Notes on a nanobody against a LytR/AlgR family response regulator

A glutamine on a helix of the target sits in the middle of this site, within reach of several nanobody residues. Nearby lie a hydrophobic patch and an exposed strand edge bearing arginines. The target is a LytR/AlgR family response regulator transcription factor from Chryseobacterium, possibly just one domain of it. Every structure and binding effect here comes from a prediction model, so each is an informed guess and none is a measurement.

Target sequence: MKSSGQRHRIDFNEILYVESIKDYVNIRTENEEFIVLDTLKSMEIQLSERFVRIHKFFIVNLDKIKSIGAKKVNFPGYEIPIGESYRAGLLDRLK

Starting nanobody: QVQLQESGGGLVQPGGSLRLSCAASGTISFSDALGWYRQAPGKERELVASINRNGIELYAESVEGRFTISRDNVKNTLYLQMNSLKPEDTAMYYCRDFTLNSWGQGTQVTVSS

A model of the two together, with the target as the first chain:
Amino acid sequence: MKSSGQRHRIDFNEILYVESIKDYVNIRTENEEFIVLDTLKSMEIQLSERFVRIHKFFIVNLDKIKSIGAKKVNFPGYEIPIGESYRAGLLDRLK
Amino acid sequence: QVQLQESGGGLVQPGGSLRLSCAASGTISFSDALGWYRQAPGKERELVASINRNGIELYAESVEGRFTISRDNVKNTLYLQMNSLKPEDTAMYYCRDFTLNSWGQGTQVTVSS
């Protein structure tokens, strides 16, 4: 769903995570979300190198992570699961 | 024989505006995702803005509200409108096609009083 039919101007430094929901992505910042007809694969290509896919359904912003647990990444007000096959890649990017 | 070619750079006073263009040549058509990077002396190249075919425009915090990325798929041209320019925007600016991983040669932008 392209909810309004308008362009989406997004400050990529403010994005916390991008979530895949069926045919859409939800691009979450602290204060708002953008629901756009797109894929995680397409978003991965367009996003800066500071973003990493950590789950089948999630890309996260490394610069916004507050803490990293055994099975999840924490942001203010949000917890994002780490897919087991994605954990090594996430840890490599944190070095 | 350059696949991507930037133009529109130059010398401008603080507060001024410039519009950069990036044209593809030869048999190349732009892919789904395109972007502008910049590199200031002594710094690493950084992403400034990107745009995809679905209307998602991403901007670095340092340029948000001042720069606008756009594309013309008929002319196969990518643009960057730069307003309210600051000395910190001084850099060589490069266009990139993310899928093809193709880069232009760059165009210099210098913001100085």

Numbering runs sequentially along each chain and follows no antibody scheme. At the start, CDR2 pairs its backbone with the target's strand around His8 to Phe12 and also meets the central glutamine, Gln46. Each step changes the incumbent, the best nanobody so far.

Step 1 puts isoleucine in place of Ala33, a CDR1 residue that only grazes the target's Ile45 and Gln46. The calculation favors the change. Ile33 rests against both and against Ser42, while the binder's Ile56 gains contact with the target's Ile27. The larger nonpolar side chain probably fills space beside the helix that alanine leaves empty. This variant becomes the incumbent.

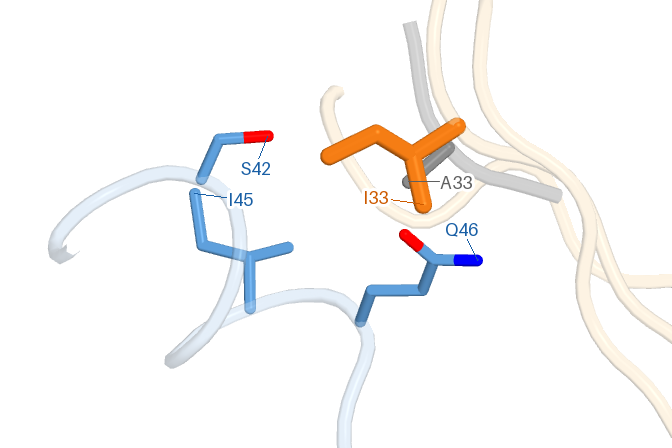
Isoleucine in place of Ala33 beside the target's Ser42, Ile45 and Gln46, with the old side chain gray, the new one orange and target residues blue. In every panel, a dashed line is a polar contact in that particular model; a bond that most other predictions lack is treated as absent in the text.

Step 2 tries glycine in place of Ile33, which lies on the helix, and serine in place of Asn52, which hydrogen-bonds from CDR2 to the target's Asp38 and Gln46. The result is expected to be a much weaker binder, and the model cannot place it confidently. Both side chains shrink and may fall short of their partners, but the blame cannot be divided.

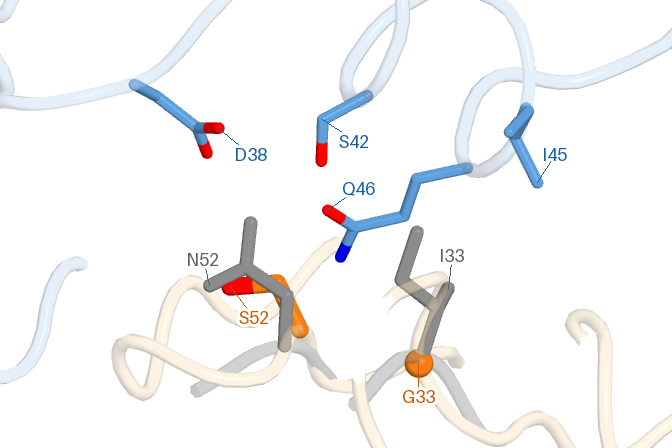
Glycine in place of Ile33 and serine in place of Asn52, with the target's Asp38, Ser42, Ile45 and Gln46.

Step 3 brings proline in place of Ser29 in CDR1 and glutamate in place of Thr99 in CDR3. Neither old residue touches the target consistently. The modelled interaction gets stronger, and both changes are kept. Pro29 stays clear of the target and Glu99 just brushes its Ile45, so the contacts do not explain the gain.

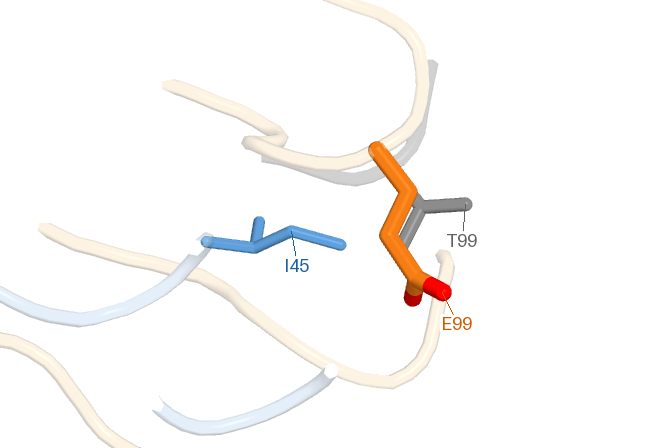
Glutamate in place of Thr99, near the target's Ile45.

Step 4 has glutamine in place of the helix-facing Ile33 and valine in place of Gly55, whose backbone bonds to that of the target's His8. The pair is strongly disfavored by the calculation, and no reliable pose emerges. Glutamine may suit the helix surface poorly, or branched valine may strain the CDR2 turn.

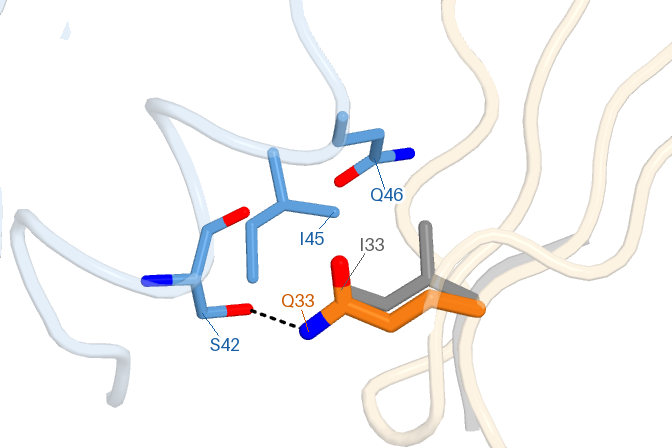
Glutamine in place of Ile33, with the target's Ser42, Ile45 and Gln46.

Step 5 sets histidine in place of Asn54, which hydrogen-bonds to the target's Asp38 and Leu37 backbone, and arginine in place of Tyr59, which lies against and bonds to the target's Arg9 while pairing with its strand. This is predicted to be very harmful. His54 merely touches Leu37. Arg59 keeps the pairing and forms a salt bridge with the target's Asp11, but sits close to the like charge of Arg9. That repulsion, or the missing bonds from positions 54 and 50, may outweigh the bridge.

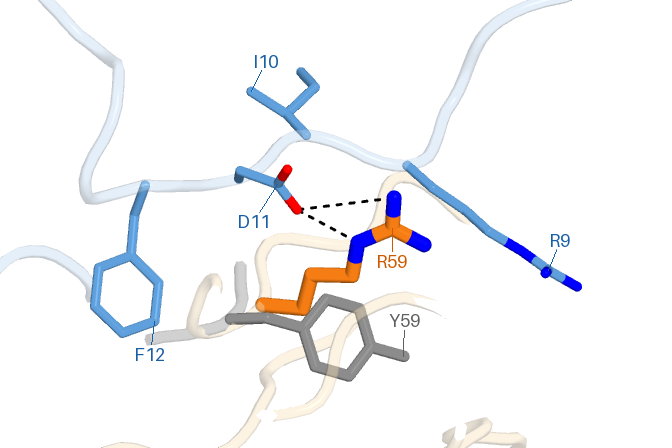
Arginine in place of Tyr59, along the target's Arg9, Ile10, Asp11 and Phe12.

Step 6 places tyrosine in place of Ile33, the residue covering the target's Ser42, Ile45 and Gln46. The modelled interaction gets much weaker. Tyr33 hydrogen-bonds to Asp38, Ser42 and Gln46, yet it leaves Ile45, and the binder's Ser50 loses its backbone-mediated bonds with Gln46. The ring seems too large for a space that isoleucine fits.

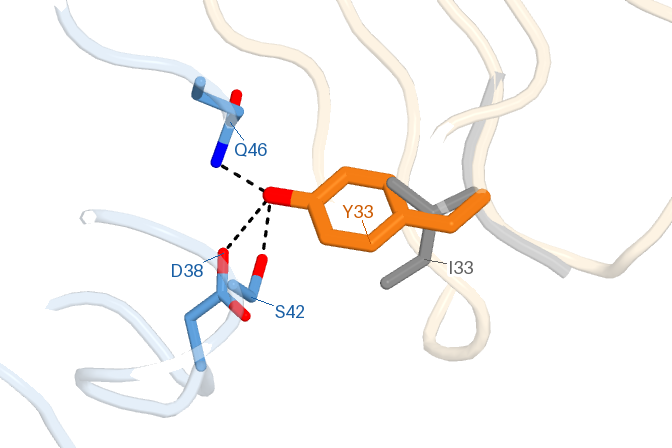
Tyrosine in place of Ile33, with the target's Asp38, Ser42 and Gln46.

Step 7 combines glycine in place of Ser50, a hydrogen-bonding partner of the target's Gln46, with aspartate in place of Tyr59, the neighbor of its Arg9. The calculation heavily disfavors this variant and leaves its position uncertain. Aspartate might complement Arg9, but it would also lie near the target's Asp11, and glycine gives up the serine hydroxyl. Either could matter.

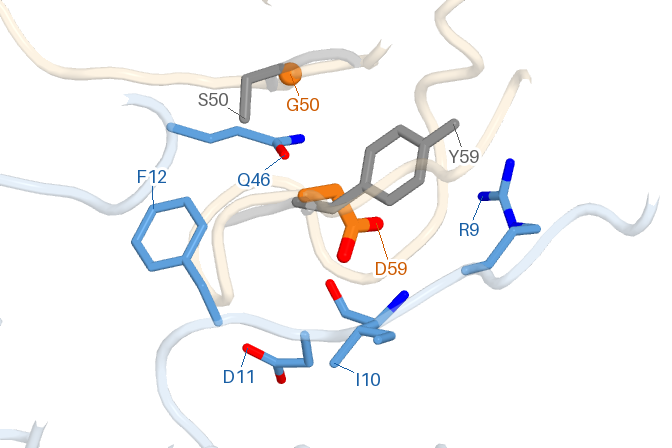
Glycine in place of Ser50 and aspartate in place of Tyr59, with the target's Arg9 to Phe12 and Gln46.

Step 8 introduces histidine in place of Gly55, at the target's His8, and methionine in place of Ile56, which nestles against the target's Ile27, Val36, Asp38 and Met43. A far weaker binder is expected, with no dependable pose. Added bulk in the turn and an altered fit to the hydrophobic patch are both plausible causes.

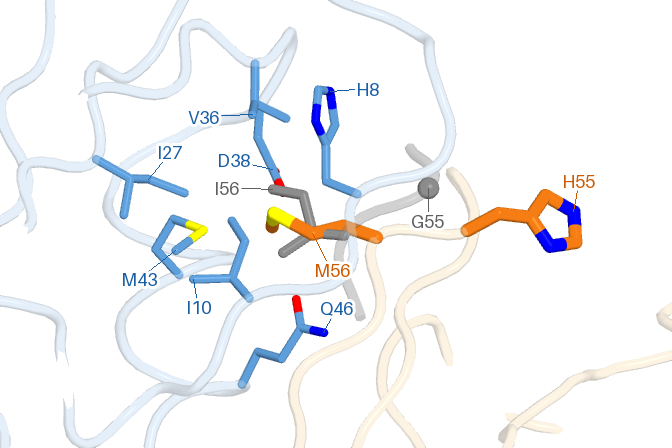
Histidine in place of Gly55 and methionine in place of Ile56, with the target's His8, Ile27, Val36, Asp38 and Met43.

Step 9 is alanine in place of Ser50, which bonds to both the side chain and backbone of the target's Gln46. The change is predicted to be very harmful, and the complex no longer takes a definite shape. Only a hydroxyl is removed, which suggests that this group helps anchor the nanobody on the helix.

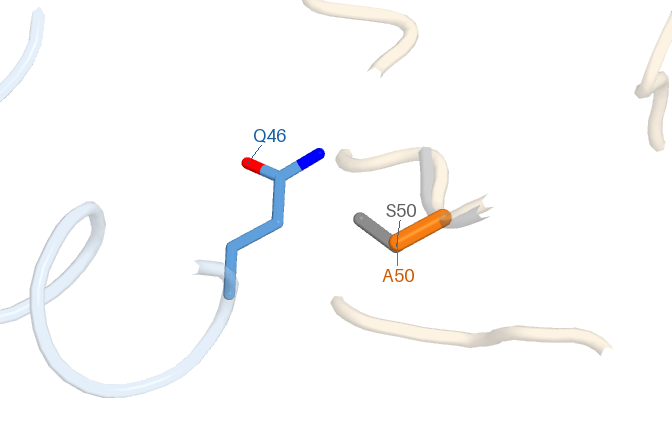
Alanine in place of Ser50, beside the target's Gln46.

Step 10 uses tyrosine in place of Leu58, which sits among the target's Ile10, Phe12, Gln46 and Leu47. The modelled interaction weakens sharply. Tyr58 reaches Val36 and Met43 and hydrogen-bonds to Asp38, but the pose shifts, contact with the target's Leu47 goes, and Ser50 loses bonds to Gln46. The pocket probably cannot take the ring without displacing the nanobody.

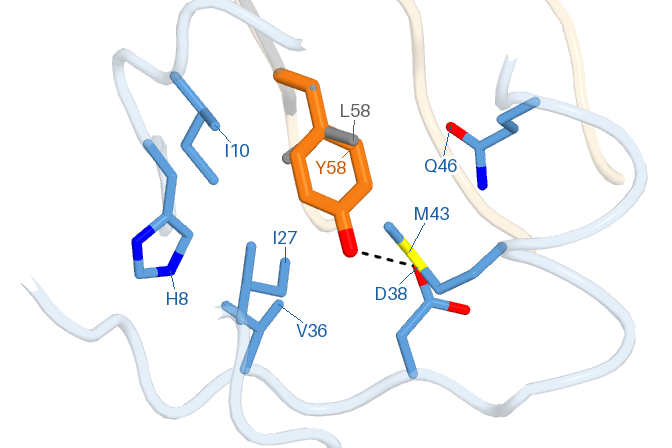
Tyrosine in place of Leu58, among the target's Ile10, Val36, Asp38, Met43 and Gln46.

Step 11 pairs glycine in place of Arg53, which has no lasting target contact, with lysine in place of Phe98, which leans from CDR3 on the target's Ile45 and Gln46. Together they are predicted to be helpful, and the incumbent takes both. Lys98 keeps that packing and hydrogen-bonds to the backbone of the target's Ile45, Gln46 and Leu47. Glu99 settles onto Ile45, Gly53 grazes the target's Lys2, and Ser50 keeps only its backbone-mediated bonds with Gln46. An amine suits the free carbonyls at the end of a helix, though the glycine may share the credit.

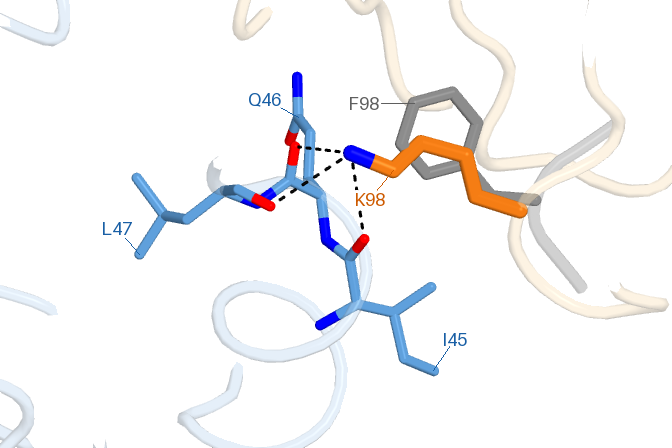
Lysine in place of Phe98, with the target's Ile45, Gln46 and Leu47.

Step 12 tests threonine in place of Asn52, which links the target's Asp38 and Gln46, and serine in place of Lys98, at the helix end. The calculation is strongly against the pair and finds no trustworthy pose. Serine is probably too short to reach the carbonyls, and threonine may not span the asparagine's partners.

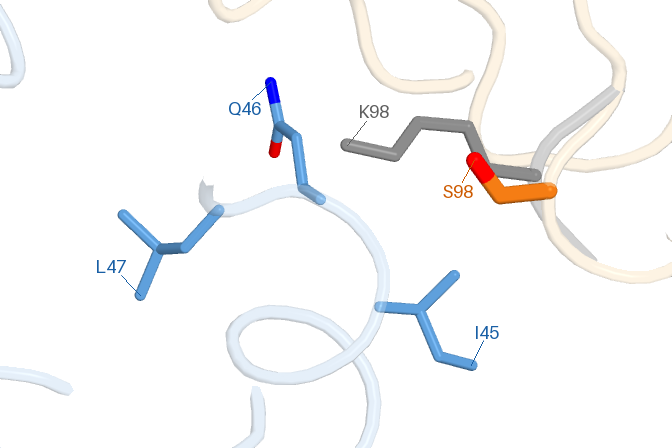
Serine in place of Lys98, with the target's Ile45, Gln46 and Leu47.

Step 13 takes serine in place of Asn54, the partner of the target's Leu37 and Asp38, and glycine in place of Ile56, now against its Val36, Met43 and Gln46. This is expected to be a much weaker binder. Ser54 makes no persistent contact, Gly56 keeps only a backbone bond to Gln46, and Gly55 unpairs from the target's His8. The CDR2 tip appears to lose polar and nonpolar support together.

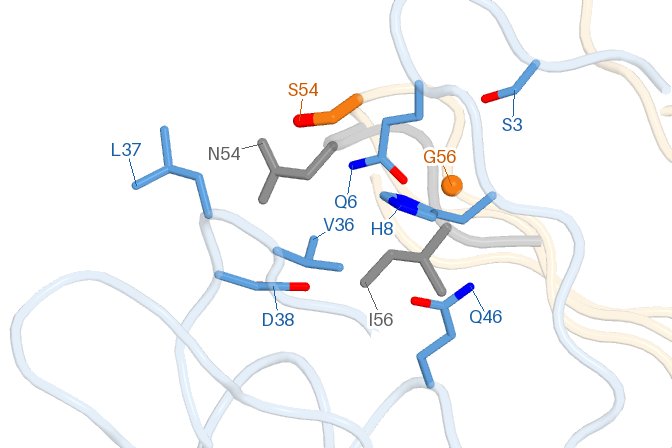
Serine in place of Asn54 and glycine in place of Ile56, with the target's His8, Val36, Leu37, Asp38 and Gln46.

Step 14 puts alanine in place of Ile56, on the hydrophobic patch, and glutamine in place of Glu57, which pairs with the strand and forms salt bridges with the target's Arg7 and Arg9. The modelled interaction gets far weaker, and the pose is unresolved. Lost packing, lost charge or both could be responsible.

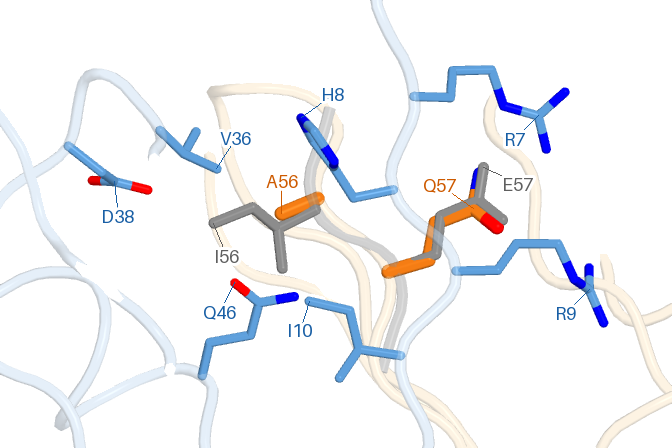
Alanine in place of Ile56 and glutamine in place of Glu57, with the target's Arg7, Arg9, Val36 and Gln46.

Step 15 tries histidine in place of Ser50, still bonded to the target's Gln46. The calculation strongly disfavors it. His50 touches Gln46 and bonds to its backbone, but the bond from the binder's own backbone disappears, as does that between Lys98 and Gln46. Given the alanine result, the position seems to need a group that is both small and able to hydrogen-bond.

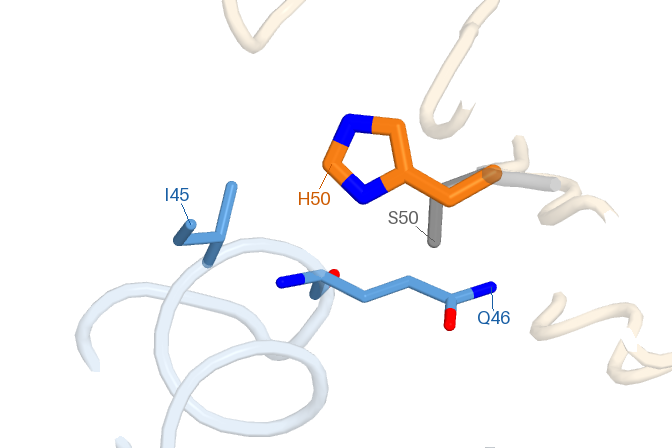
Histidine in place of Ser50, with the target's Ile45 and Gln46.

Step 16 has tyrosine in place of Lys98, which caps the target's helix. A weaker binder is expected. Tyr98 still lies on Ile45 and Gln46 but makes none of the lysine's backbone bonds, and Ser50 trades its backbone-mediated bonds with Gln46 for a side-chain one. This supports the inference that the amine adds something that packing alone does not.

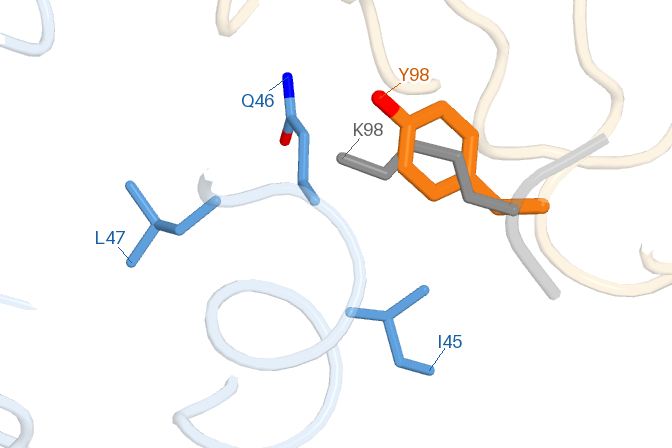
Tyrosine in place of Lys98, with the target's Ile45, Gln46 and Leu47.

Step 17 sets leucine in place of Gly55, paired with the target's His8. The change is predicted to be harmful. Leu55 keeps the pairing and touches the target's Gly5, Gln6 and Arg7, but Asn54 stops packing against Asp38, and Ile56 leaves Met43 and Gln46. A side chain here probably pulls the turn away from better contacts, consistent with the valine and histidine variants.

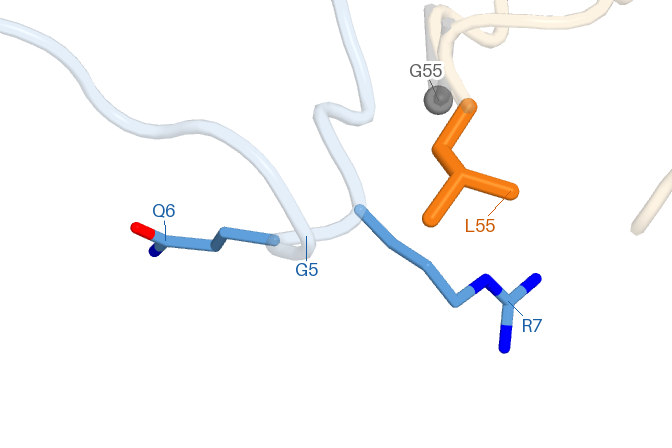
Leucine in place of Gly55, with the target's Gly5, Gln6 and Arg7.

Step 18 is aspartate in place of Ser50, at the backbone of the target's Gln46. The modelled interaction gets much weaker, and no convincing pose remains. A carboxylate cannot donate a hydrogen bond to a carbonyl and is costly to bury, which fits the idea of a small, neutral donor here.

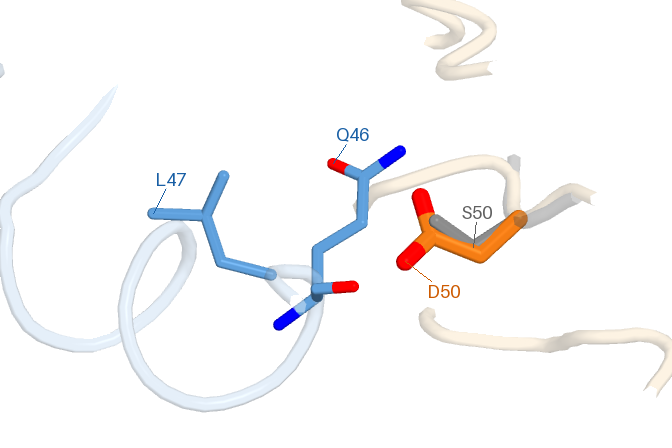
Aspartate in place of Ser50, with the target's Gln46 and Leu47.

The best design overall is the incumbent from step 11, carrying Pro29, Ile33, Gly53, Lys98 and Glu99. It is expected to be a much stronger binder than the start, and its interface is modelled with confidence.

Final nanobody: QVQLQESGGGLVQPGGSLRLSCAASGTIPFSDILGWYRQAPGKERELVASINGNGIELYAESVEGRFTISRDNVKNTLYLQMNSLKPEDTAMYYCRDKELNSWGQGTQVTVSS

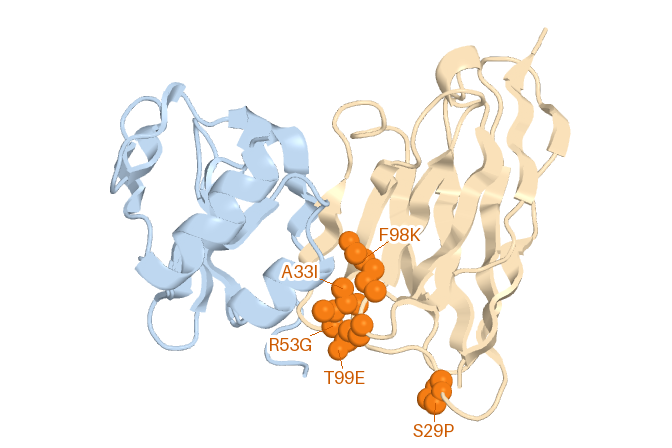
The whole final complex, with the target pale blue, the binder pale orange and side chains that differ from the start as orange spheres.

The predictions favor a binder that surrounds the target's Gln46 while pairing with its strand edge. On the helix, they prefer a medium-sized nonpolar side chain at binder position 33, serine's small hydroxyl at 50, and lysine at 98 to meet the backbone carbonyls. In CDR2, they favor glycine in the turn at 55 and leucine at 58 against the target's Ile10 and Phe12. Asn52 and Asn54 at the target's Asp38, Ile56 on the hydrophobic patch, and Glu57 and Tyr59 by the arginines also look worth keeping, although these were changed only in pairs. The things to avoid are tyrosine at 33, 58 or 98, bulk at 55, and any tested replacement for Ser50. In these models, new contacts do not make up for disturbing the existing fit around Gln46.